# Shaping a nanobody against a Bacillota N-acetyltransferase

Our target is an N-acetyltransferase from Bacillota: MTYQLEENRILATDEHGTELGELNFTQNGDEWIITHVGVSVAARRKGLGGALVQKAVQYARDKHKKITPLCSFAVSEFANNPSYKSVLAE

Our starting nanobody, numbered sequentially along its chain, is: EVQLVESGGGVVQPGGSLRLSCAASGFTSPPNFMYWYRQAAGIERELIASISKRGRAKYVDSVKGRFTISRDNSENTMYLQMNSLRAEDTGLYYCAALTKDPNPDNLIKLYWGQGTLVTVSS

Predicted structure:
């Protein structure tokens, strides 16, 4: 599983380069607004959606960004993961 | 005890307007984010609007330009102004709040209201 940070997207691909899922976000200064998390059915059952949000949190920490969870999945992931508190936007 | 209580739902004709309120109580400080979700019969609950503690609002495309979210932190109340209502806006509307818990658990918590019904019909 490979993750790639793009300007407005985190892309997850398998060892063959097949896109398995993505996290979309917009940027406003130091704020990343997560607007969508999309995964294939098989990758959804393997927790790829949660892994994409975790990667967004890791990248945001490294880049000193704060995250606004705007989509239902992202809201739930933040509610279930206390370690994400450090990057939750105001 | 934290509570979120929605009000303002009712029956309205297509093209009409409604204003929903969500009264929040029991929070030690204003929540980081508050949200409106809606649920039509037989469909999963969907997030339609969010507002941050600082008043930054975001909307999904289906309501953009018709709905306006706002909040008054001094009264711990959030609002949803719904204009140009359509039959497909019919459903239960839920308030939700996401907050950092200052408690020793160091949790992020998501709280829900009970829902208020909006019916758009002639």
């Amino acid at each position: 599983m490979t993750y790639q940070l793009e300007e407005n997207r985190i892309l997850a691909t398998d060892e063959h380069g097949t896109e398995l899922g993505e996290l979309n976000f917009t940027q406003n200064g130091d704020e990343w607004i997560i607007t969508h998390v999309g995964v294939s059915v098989a990758a959804r059952r393997k927790g790829l959606g949660g892994a994409l949000v975790q990667k967004a949190v890791q990248y945001a920490r490294d880049k000193h960004k704060k995250i606004t969870p705007l989509c239902s999945f992202a809201v739930s992931e933040f509610a279930n993961n206390p370690s994400y508190k450090s990057v939750l936007a105001e | 005890e934290v509570q979120l209580v929605e009000s303002g739902g009712g029956v309205v004709q297509p093209g009409g307007s409604l204003r929903l309120s969500c009264a929040a109580s029991g929070f030690t400080s204003p929540p980081n984010f508050m949200y409106w979700y809606r649920q039509a019969a037989g469909i999963e609950r969907e997030l339609i609007a969010s507002i941050s503690k600082r008043g930054r609002a975001k909307y999904v495309d289906s309501v953009k330009g018709r709905f306006t979210i706002s909040r008054d932190n001094s009264e711990n109340t959030m609002y949803l102004q719904m204009n140009s209502l359509r039959a497909e806006d019919t459903g239960l509307y839920y308030c939700a709040a996401l907050t950092k818990d200052p408690n020793p658990d160091n949790l992020i918590k998501l709280y829900w209201g009970q829902g208020t019904l909006v019916t758009v019909s002639s």

The structures and outcomes that follow are computed predictions, plausible but never measured.

## CDR3 and the target's K85

We begin with K53R/D105S/N106D. In the nanobody, K53 just brushes the target's E90, D105 has no lasting contact, and N106 hydrogen-bonds to the target's K85. The predicted effect on binding, judged against the starting design, is neutral. R53 and D106 form salt bridges with those same partners, perhaps gaining little because water competes for the charges. We keep the starting design.

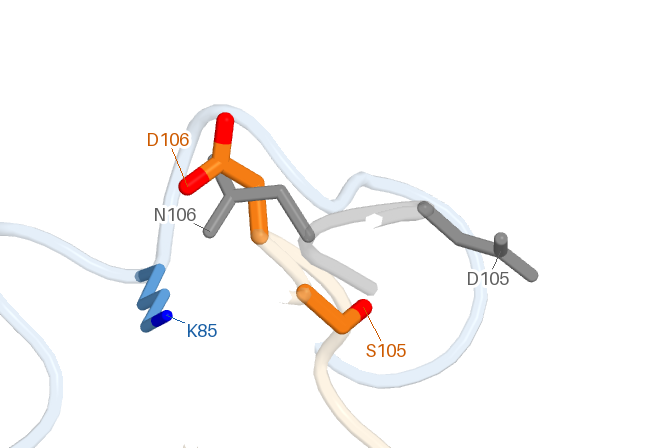
N106D and D105S near the target's K85, with old side chains gray, new ones orange and target residues blue. Throughout, dashed lines are the polar contacts of just the one model drawn; only those that persist from model to model count as bonds in the text.

Next comes N103S/N106G/L107T, all in CDR3. N103 has no steady partner, N106 bonds to the target's K85, and L107 rests on the target's P82. Predicted affinity goes up. S103 and G106 both hydrogen-bond to K85 through their backbones, while T107 stays on P82. The smaller residues may help the loop settle, though we cannot credit any one swap. This becomes the best design so far.

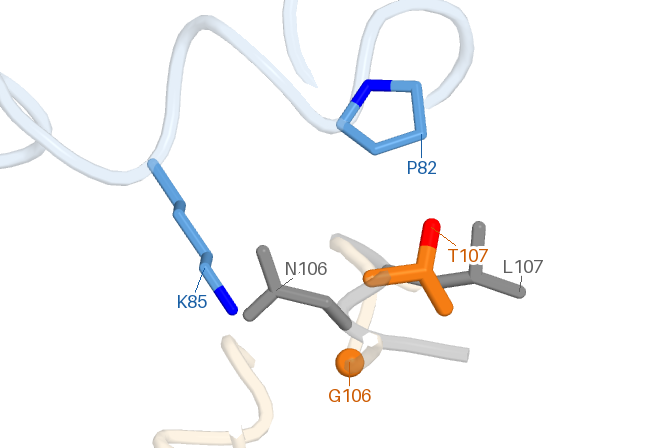
N106G and L107T beside the target's P82 and K85.

## CDR1 and CDR3 around the target's L88 and A79

Now take N32R in CDR1, where the asparagine lies against the target's L88. The predicted outcome is a large loss of affinity. Arginine touches the target's L88 and E90, but CDR3 loses contacts with the target's L88 and Y84. The longer side chain probably crowds the neighboring loop, and we keep N32.

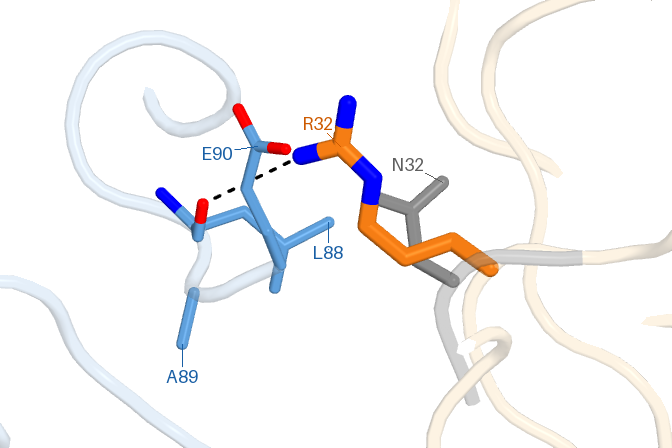
N32R with the target's L88, A89 and E90.

In L98I/P102Y/T107D, we replace a leucine touching the target's A79 and L88, a proline grazing its K85, and a threonine on its P82. In the modelled complex, this variant binds far less favorably than the best design so far. No reliable pose emerges, so contacts cannot tell us why, and we drop all three swaps.

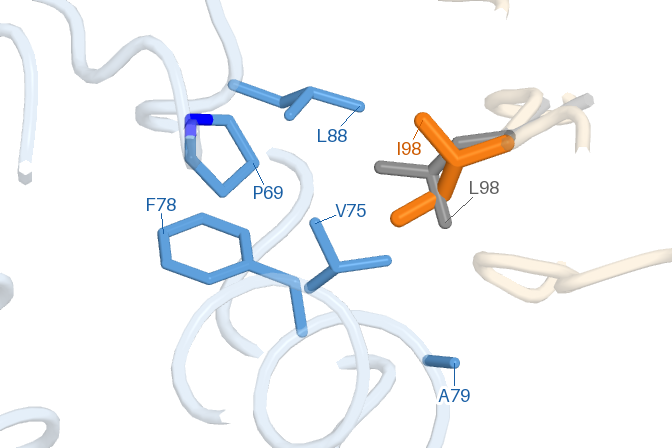
L98I among the target's P69, V75, F78, A79 and L88.

What about F33W/R56K/S103D? F33 lies against the target's T68, L88 and A89, R56 pairs with its E31, and the backbone of S103 bonds to its K85. The combination is predicted to be highly unfavorable for binding. The nanobody cannot be placed with confidence. Tryptophan may be too bulky here, but that is a guess, and we discard the whole set.

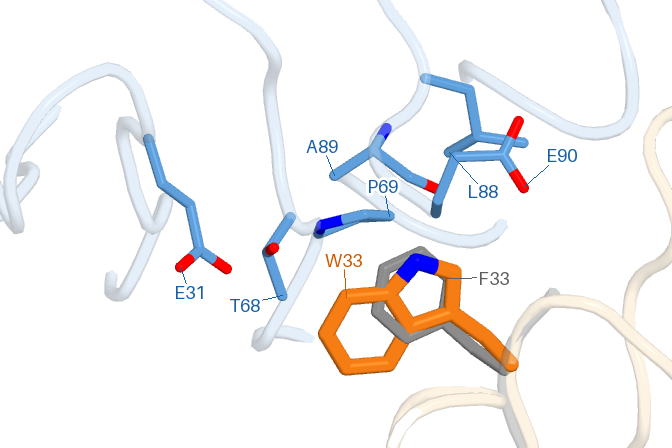
F33W, laid onto the earlier design's pose, near the target's T68, P69, L88 and A89.

P104K/G106T/L110V returns us to CDR3. P104 skims the target's K85, G106 bonds to it through the backbone, and L110 covers the target's V75 and A79. The computed effect on binding is a large reduction. Again there is no trustworthy pose to explain it. Replacing a proline and a glycine could reshape the loop, and valine has less reach than leucine. We keep none of these.

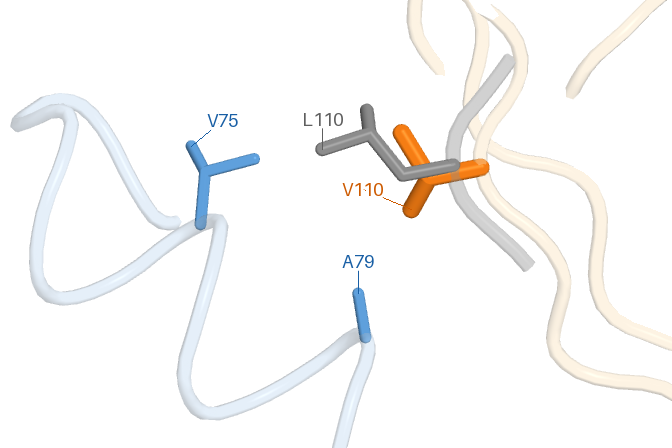
L110V, laid onto the earlier design's pose, with the target's V75 and A79.

## CDR2 and CDR1 at the target's L70 and E90

K58L changes a CDR2 lysine that lies across the target's I33 and L70. Expected affinity rises. Leucine keeps both partners, and R56 gains contact with the target's N28, although N32 leaves the target's L88. Two hydrophobic neighbors probably suit leucine better than a charged side chain. We carry K58L forward.

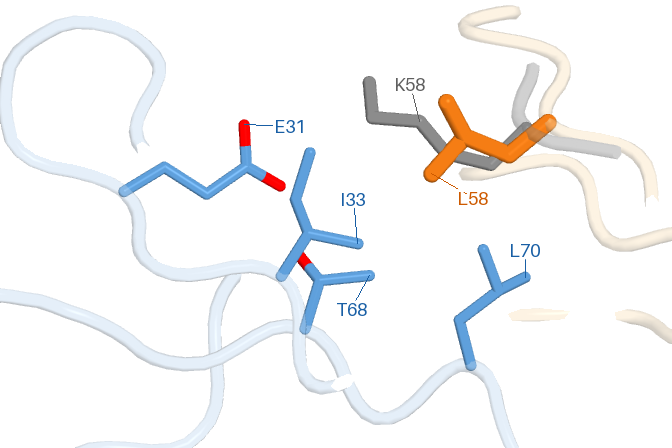
K58L with the target's E31, I33, T68 and L70.

Now we see K53R alone, with the lysine at this point forming a salt bridge to the target's E90. The prediction is essentially no change in affinity. Arginine makes the same bridge and seems to add nothing, so the best design so far stands.

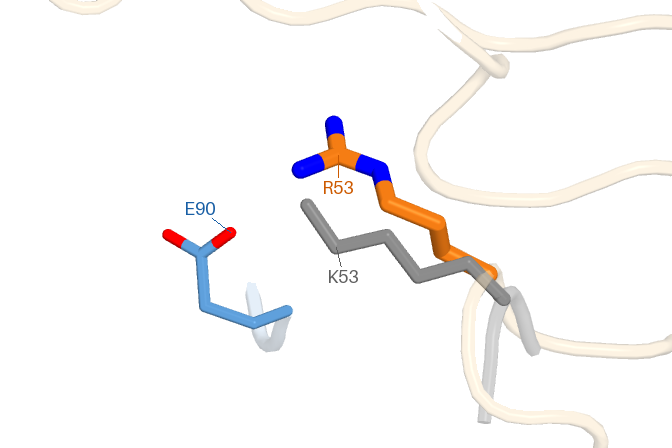
K53R opposite the target's E90.

Consider F33P/K53R/K109S. F33 touches the target's T68, L88 and A89, K53 pairs with its E90, and K109 has no regular partner. This variant is modelled to bind more favorably than the best design so far. P33 sits against the target's T68, P69 and L70, R53 bonds to the backbone of E90, and S109 stays free. N32 also gains a hydrogen bond to T68. A compact proline may fit this stretch more closely, though no variant isolates it. All three swaps go forward.

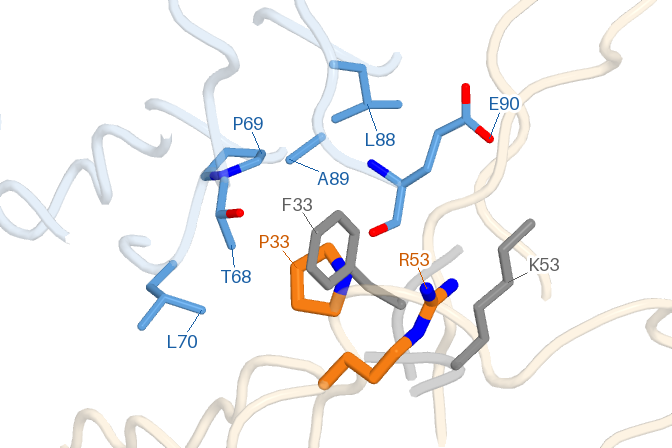
F33P and K53R with the target's T68 to L70 and L88 to E90.

R53A removes the arginine that now bonds to the backbone of the target's E90. The swap is predicted to be neutral for binding. Alanine makes no lasting contact, which suggests that the bond is worth little. R53 stays in place.

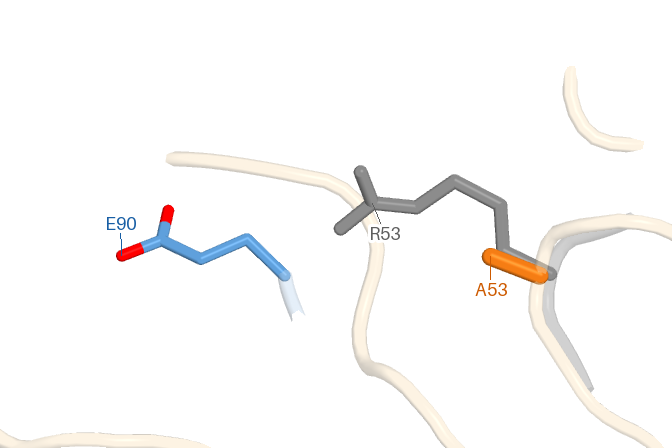
R53A near the target's E90.

## The target's helical face and the stretch around P69

With I108M, we change a CDR3 isoleucine nestled among the target's F78, Y84, K85 and L88. Against the best design so far, the expected effect on binding is a reduction. Methionine keeps K85 and L88 but trades F78 and Y84 for the target's P82, and the nanobody shifts. Branched isoleucine likely fits the aromatic pair better, and we retain it.

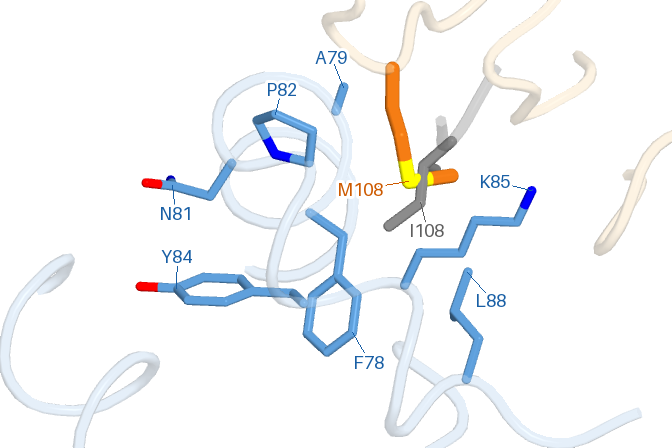
I108M among the target's F78, P82, Y84, K85 and L88.

Next is P33F/R54G/P102L. P33 lies along the target's T68 to L70, R54 forms a salt bridge with its E31, and P102 grazes its K85. Computed affinity goes down. F33 returns to the target's T68, L88 and A89, neither G54 nor L102 holds a contact, and N32 loses its bond to T68. Both the bulkier ring and the missing bridge could matter. We set this variant aside.

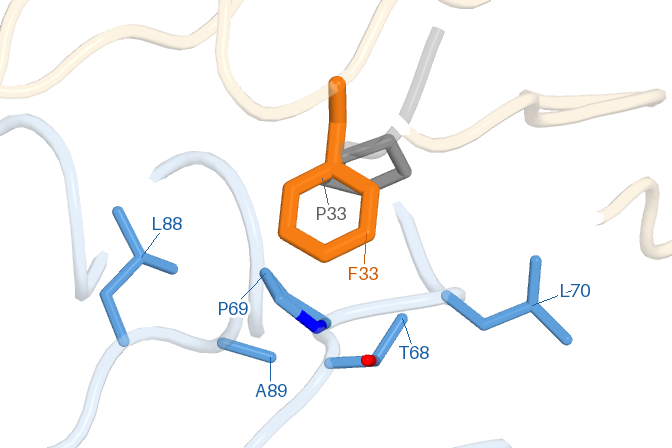
P33F with the target's T68, P69, L70, L88 and A89.

Y35I replaces a CDR1 tyrosine that hydrogen-bonds to the backbone of the target's P69 and leans on its V75. The predicted outcome is a loss of affinity. Isoleucine touches the target's L70 instead, and the nanobody's Y37 picks up the target's L70 and C71. Those contacts apparently cannot make up for tyrosine's reach and hydroxyl group, so Y35 remains.

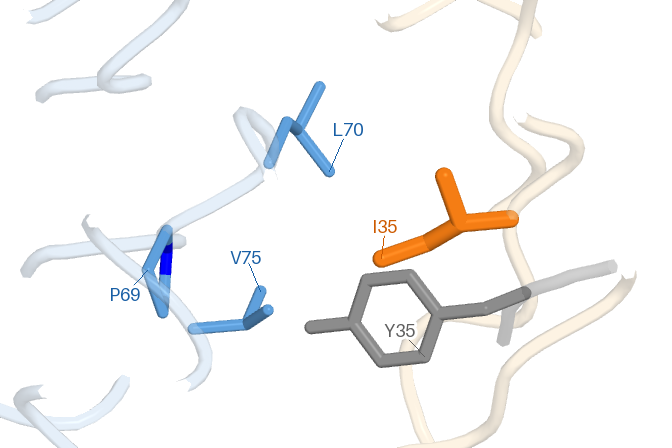
Y35I beside the target's P69, L70 and V75.

In S50M, the original CDR2 serine touches the target's L70 and hydrogen-bonds to its backbone. In the modelled complex, the variant binds less favorably. Methionine contacts the target's T68 and L70, but the hydrogen bond disappears and the pose moves, drawing P33 off the target's T68 and P69. This spot seems to suit a small polar group, and we keep serine.

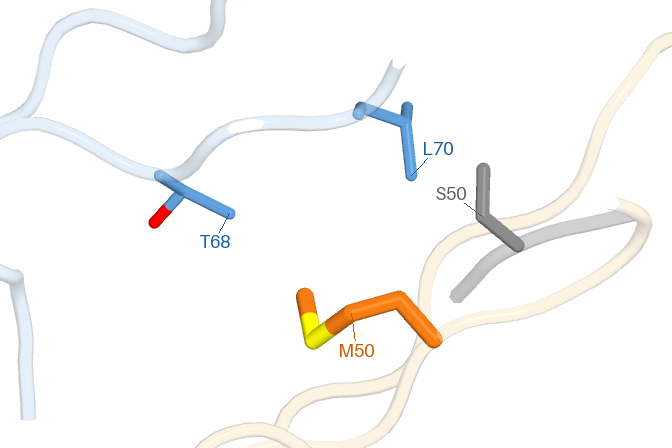
S50M with the target's T68 and L70.

K100I alters a CDR3 lysine that rests on the target's K85 and L88, bonds to both their backbones and pairs with its E90, while sitting near the like charge of its K66. The swap is predicted to be strongly unfavorable for binding. Isoleucine still touches K85 and L88, but the polar contacts vanish and the pose shifts. They probably outweigh any repulsion from K66, so K100 stays.

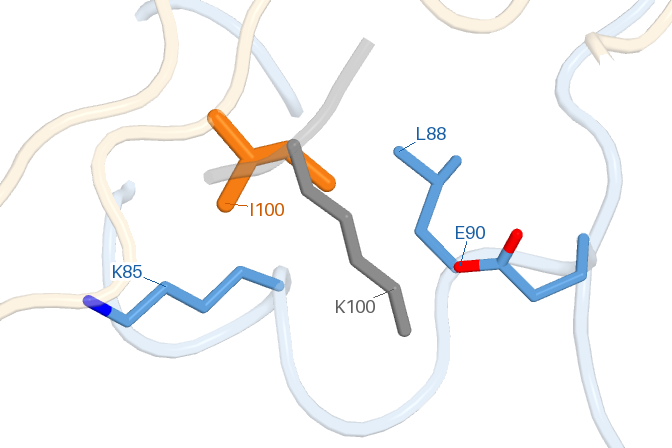
K100I with the target's K85, L88 and E90.

## CDR2 and its neighbors along the target's L70 loop

S50W puts tryptophan where serine bonds to the backbone of the target's L70. The predicted effect on binding is a large reduction. No dependable pose is found, so there are no new contacts to read. Together with methionine, though, this suggests little room at position 50. We leave the design unchanged.

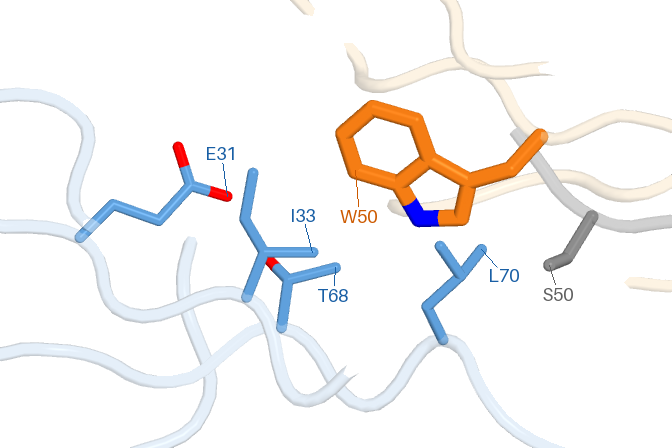
S50W near the target's E31, I33, T68 and L70.

Now take P33F/L58S/S103N. P33 meets the target's T68 to L70, L58 covers its T35, L70 and C71, and S103 bonds through the backbone to its K85. Predicted affinity falls sharply. F33 again faces the target's T68, L88 and A89, S58 keeps only L70, and N103 preserves the backbone bond. Poorer packing at 33 and 58 is a plausible cause, though we cannot apportion it. None of these goes forward.

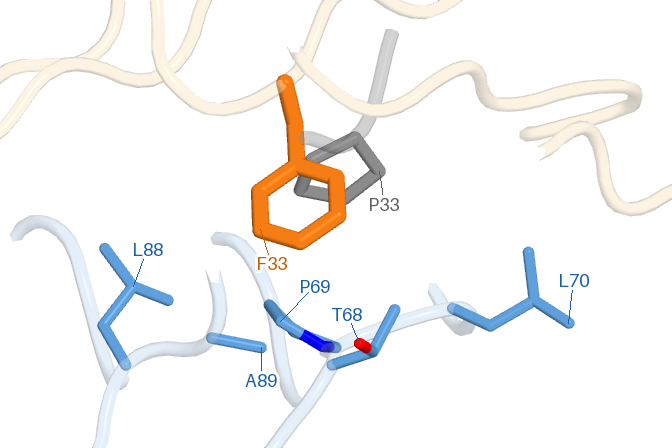
P33F among the target's T68, P69, L70, L88 and A89.

In Y35S/S50F/R54M, the old tyrosine and serine bond to the target's backbone at P69 and L70 respectively, and the arginine pairs with its E31. The computed outcome is a large loss of affinity. S35 and M54 hold no steady contacts, while F50 lies on the target's I33 and L70 in a shifted pose. The new packing seems a poor trade for the polar contacts, and we pass over it.

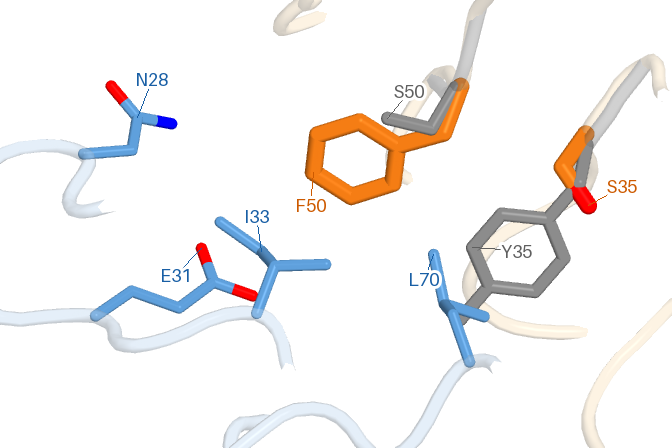
S50F and Y35S, with the old binder laid onto the new pose, near the target's N28, E31, I33 and L70.

P33L/S50L/L110E changes the proline on the target's T68 to L70, the serine bonded to its L70, and the leucine on its V75. This variant is modelled to bind far less favorably than the best design so far. L33 loses L70, L50 touches T68 and L70 without the hydrogen bond, and E110 leaves V75 for the target's A79. Extra bulk and a charge on a hydrophobic surface may both contribute, and we adopt none of it.

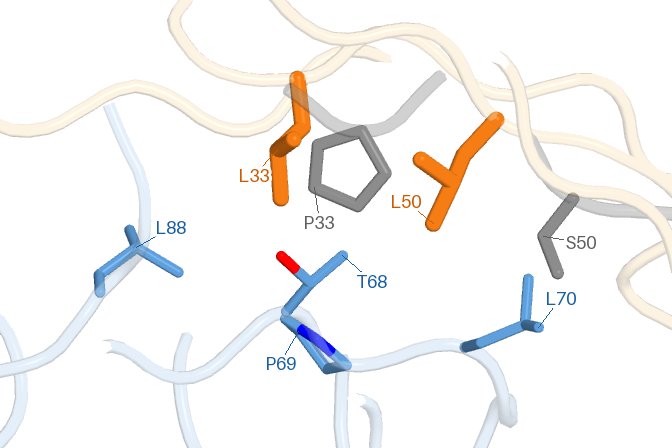
P33L and S50L with the target's T68, P69, L70 and L88.

## The whole interface

The best design overall carries F33P/K53R/K58L/N103S/N106G/L107T/K109S. It is predicted to bind far better than the starting nanobody, with a confidently modelled interface.

Its sequence is: EVQLVESGGGVVQPGGSLRLSCAASGFTSPPNPMYWYRQAAGIERELIASISRRGRALYVDSVKGRFTISRDNSENTMYLQMNSLRAEDTGLYYCAALTKDPSPDGTISLYWGQGTLVTVSS

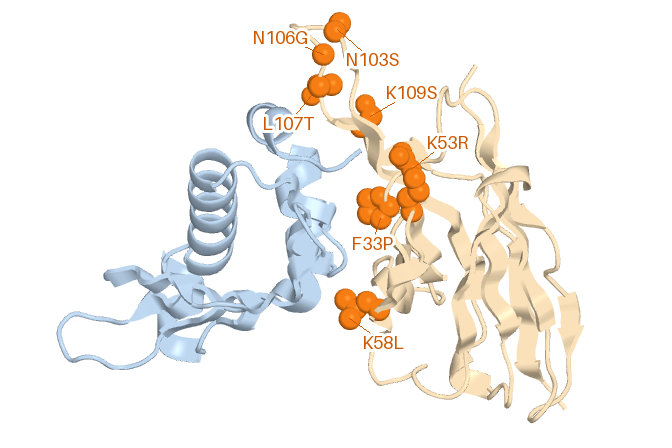
The final complex, with the target pale blue, the nanobody pale orange and side chains that differ from the start as orange spheres.

So what does this target want? Along its T68 to C71 stretch, the predictions favor a close fit with hydrogen bonds to the backbone. The nanobody supplies these with tyrosine at 35 and a small serine at 50, beside a hydrophobic leucine at 58. Compact proline at 33 and an arginine at 54, facing the target's E31, also look useful, although both are only ever changed alongside other residues.

From the target's V75 to E90, the predictions favor branched isoleucine at nanobody position 108 against the aromatic pair, and lysine at 100 for its hydrogen bonds and salt bridge. Combined swaps also point to leucine at 110 and a CDR3 backbone that can reach the target's K85. Nanobody position 53 appears tolerant of lysine, arginine or alanine.

The predictions disfavor bulk at 50, arginine at 32, and hydrophobic replacements for the side chains at 35, 50 and 100 that bond to the target's backbone. Compare the nanobody's lysines at 58 and 100: going hydrophobic improves predicted binding where lysine merely lies on nonpolar neighbors, and weakens it greatly where the charged tip has partners of its own.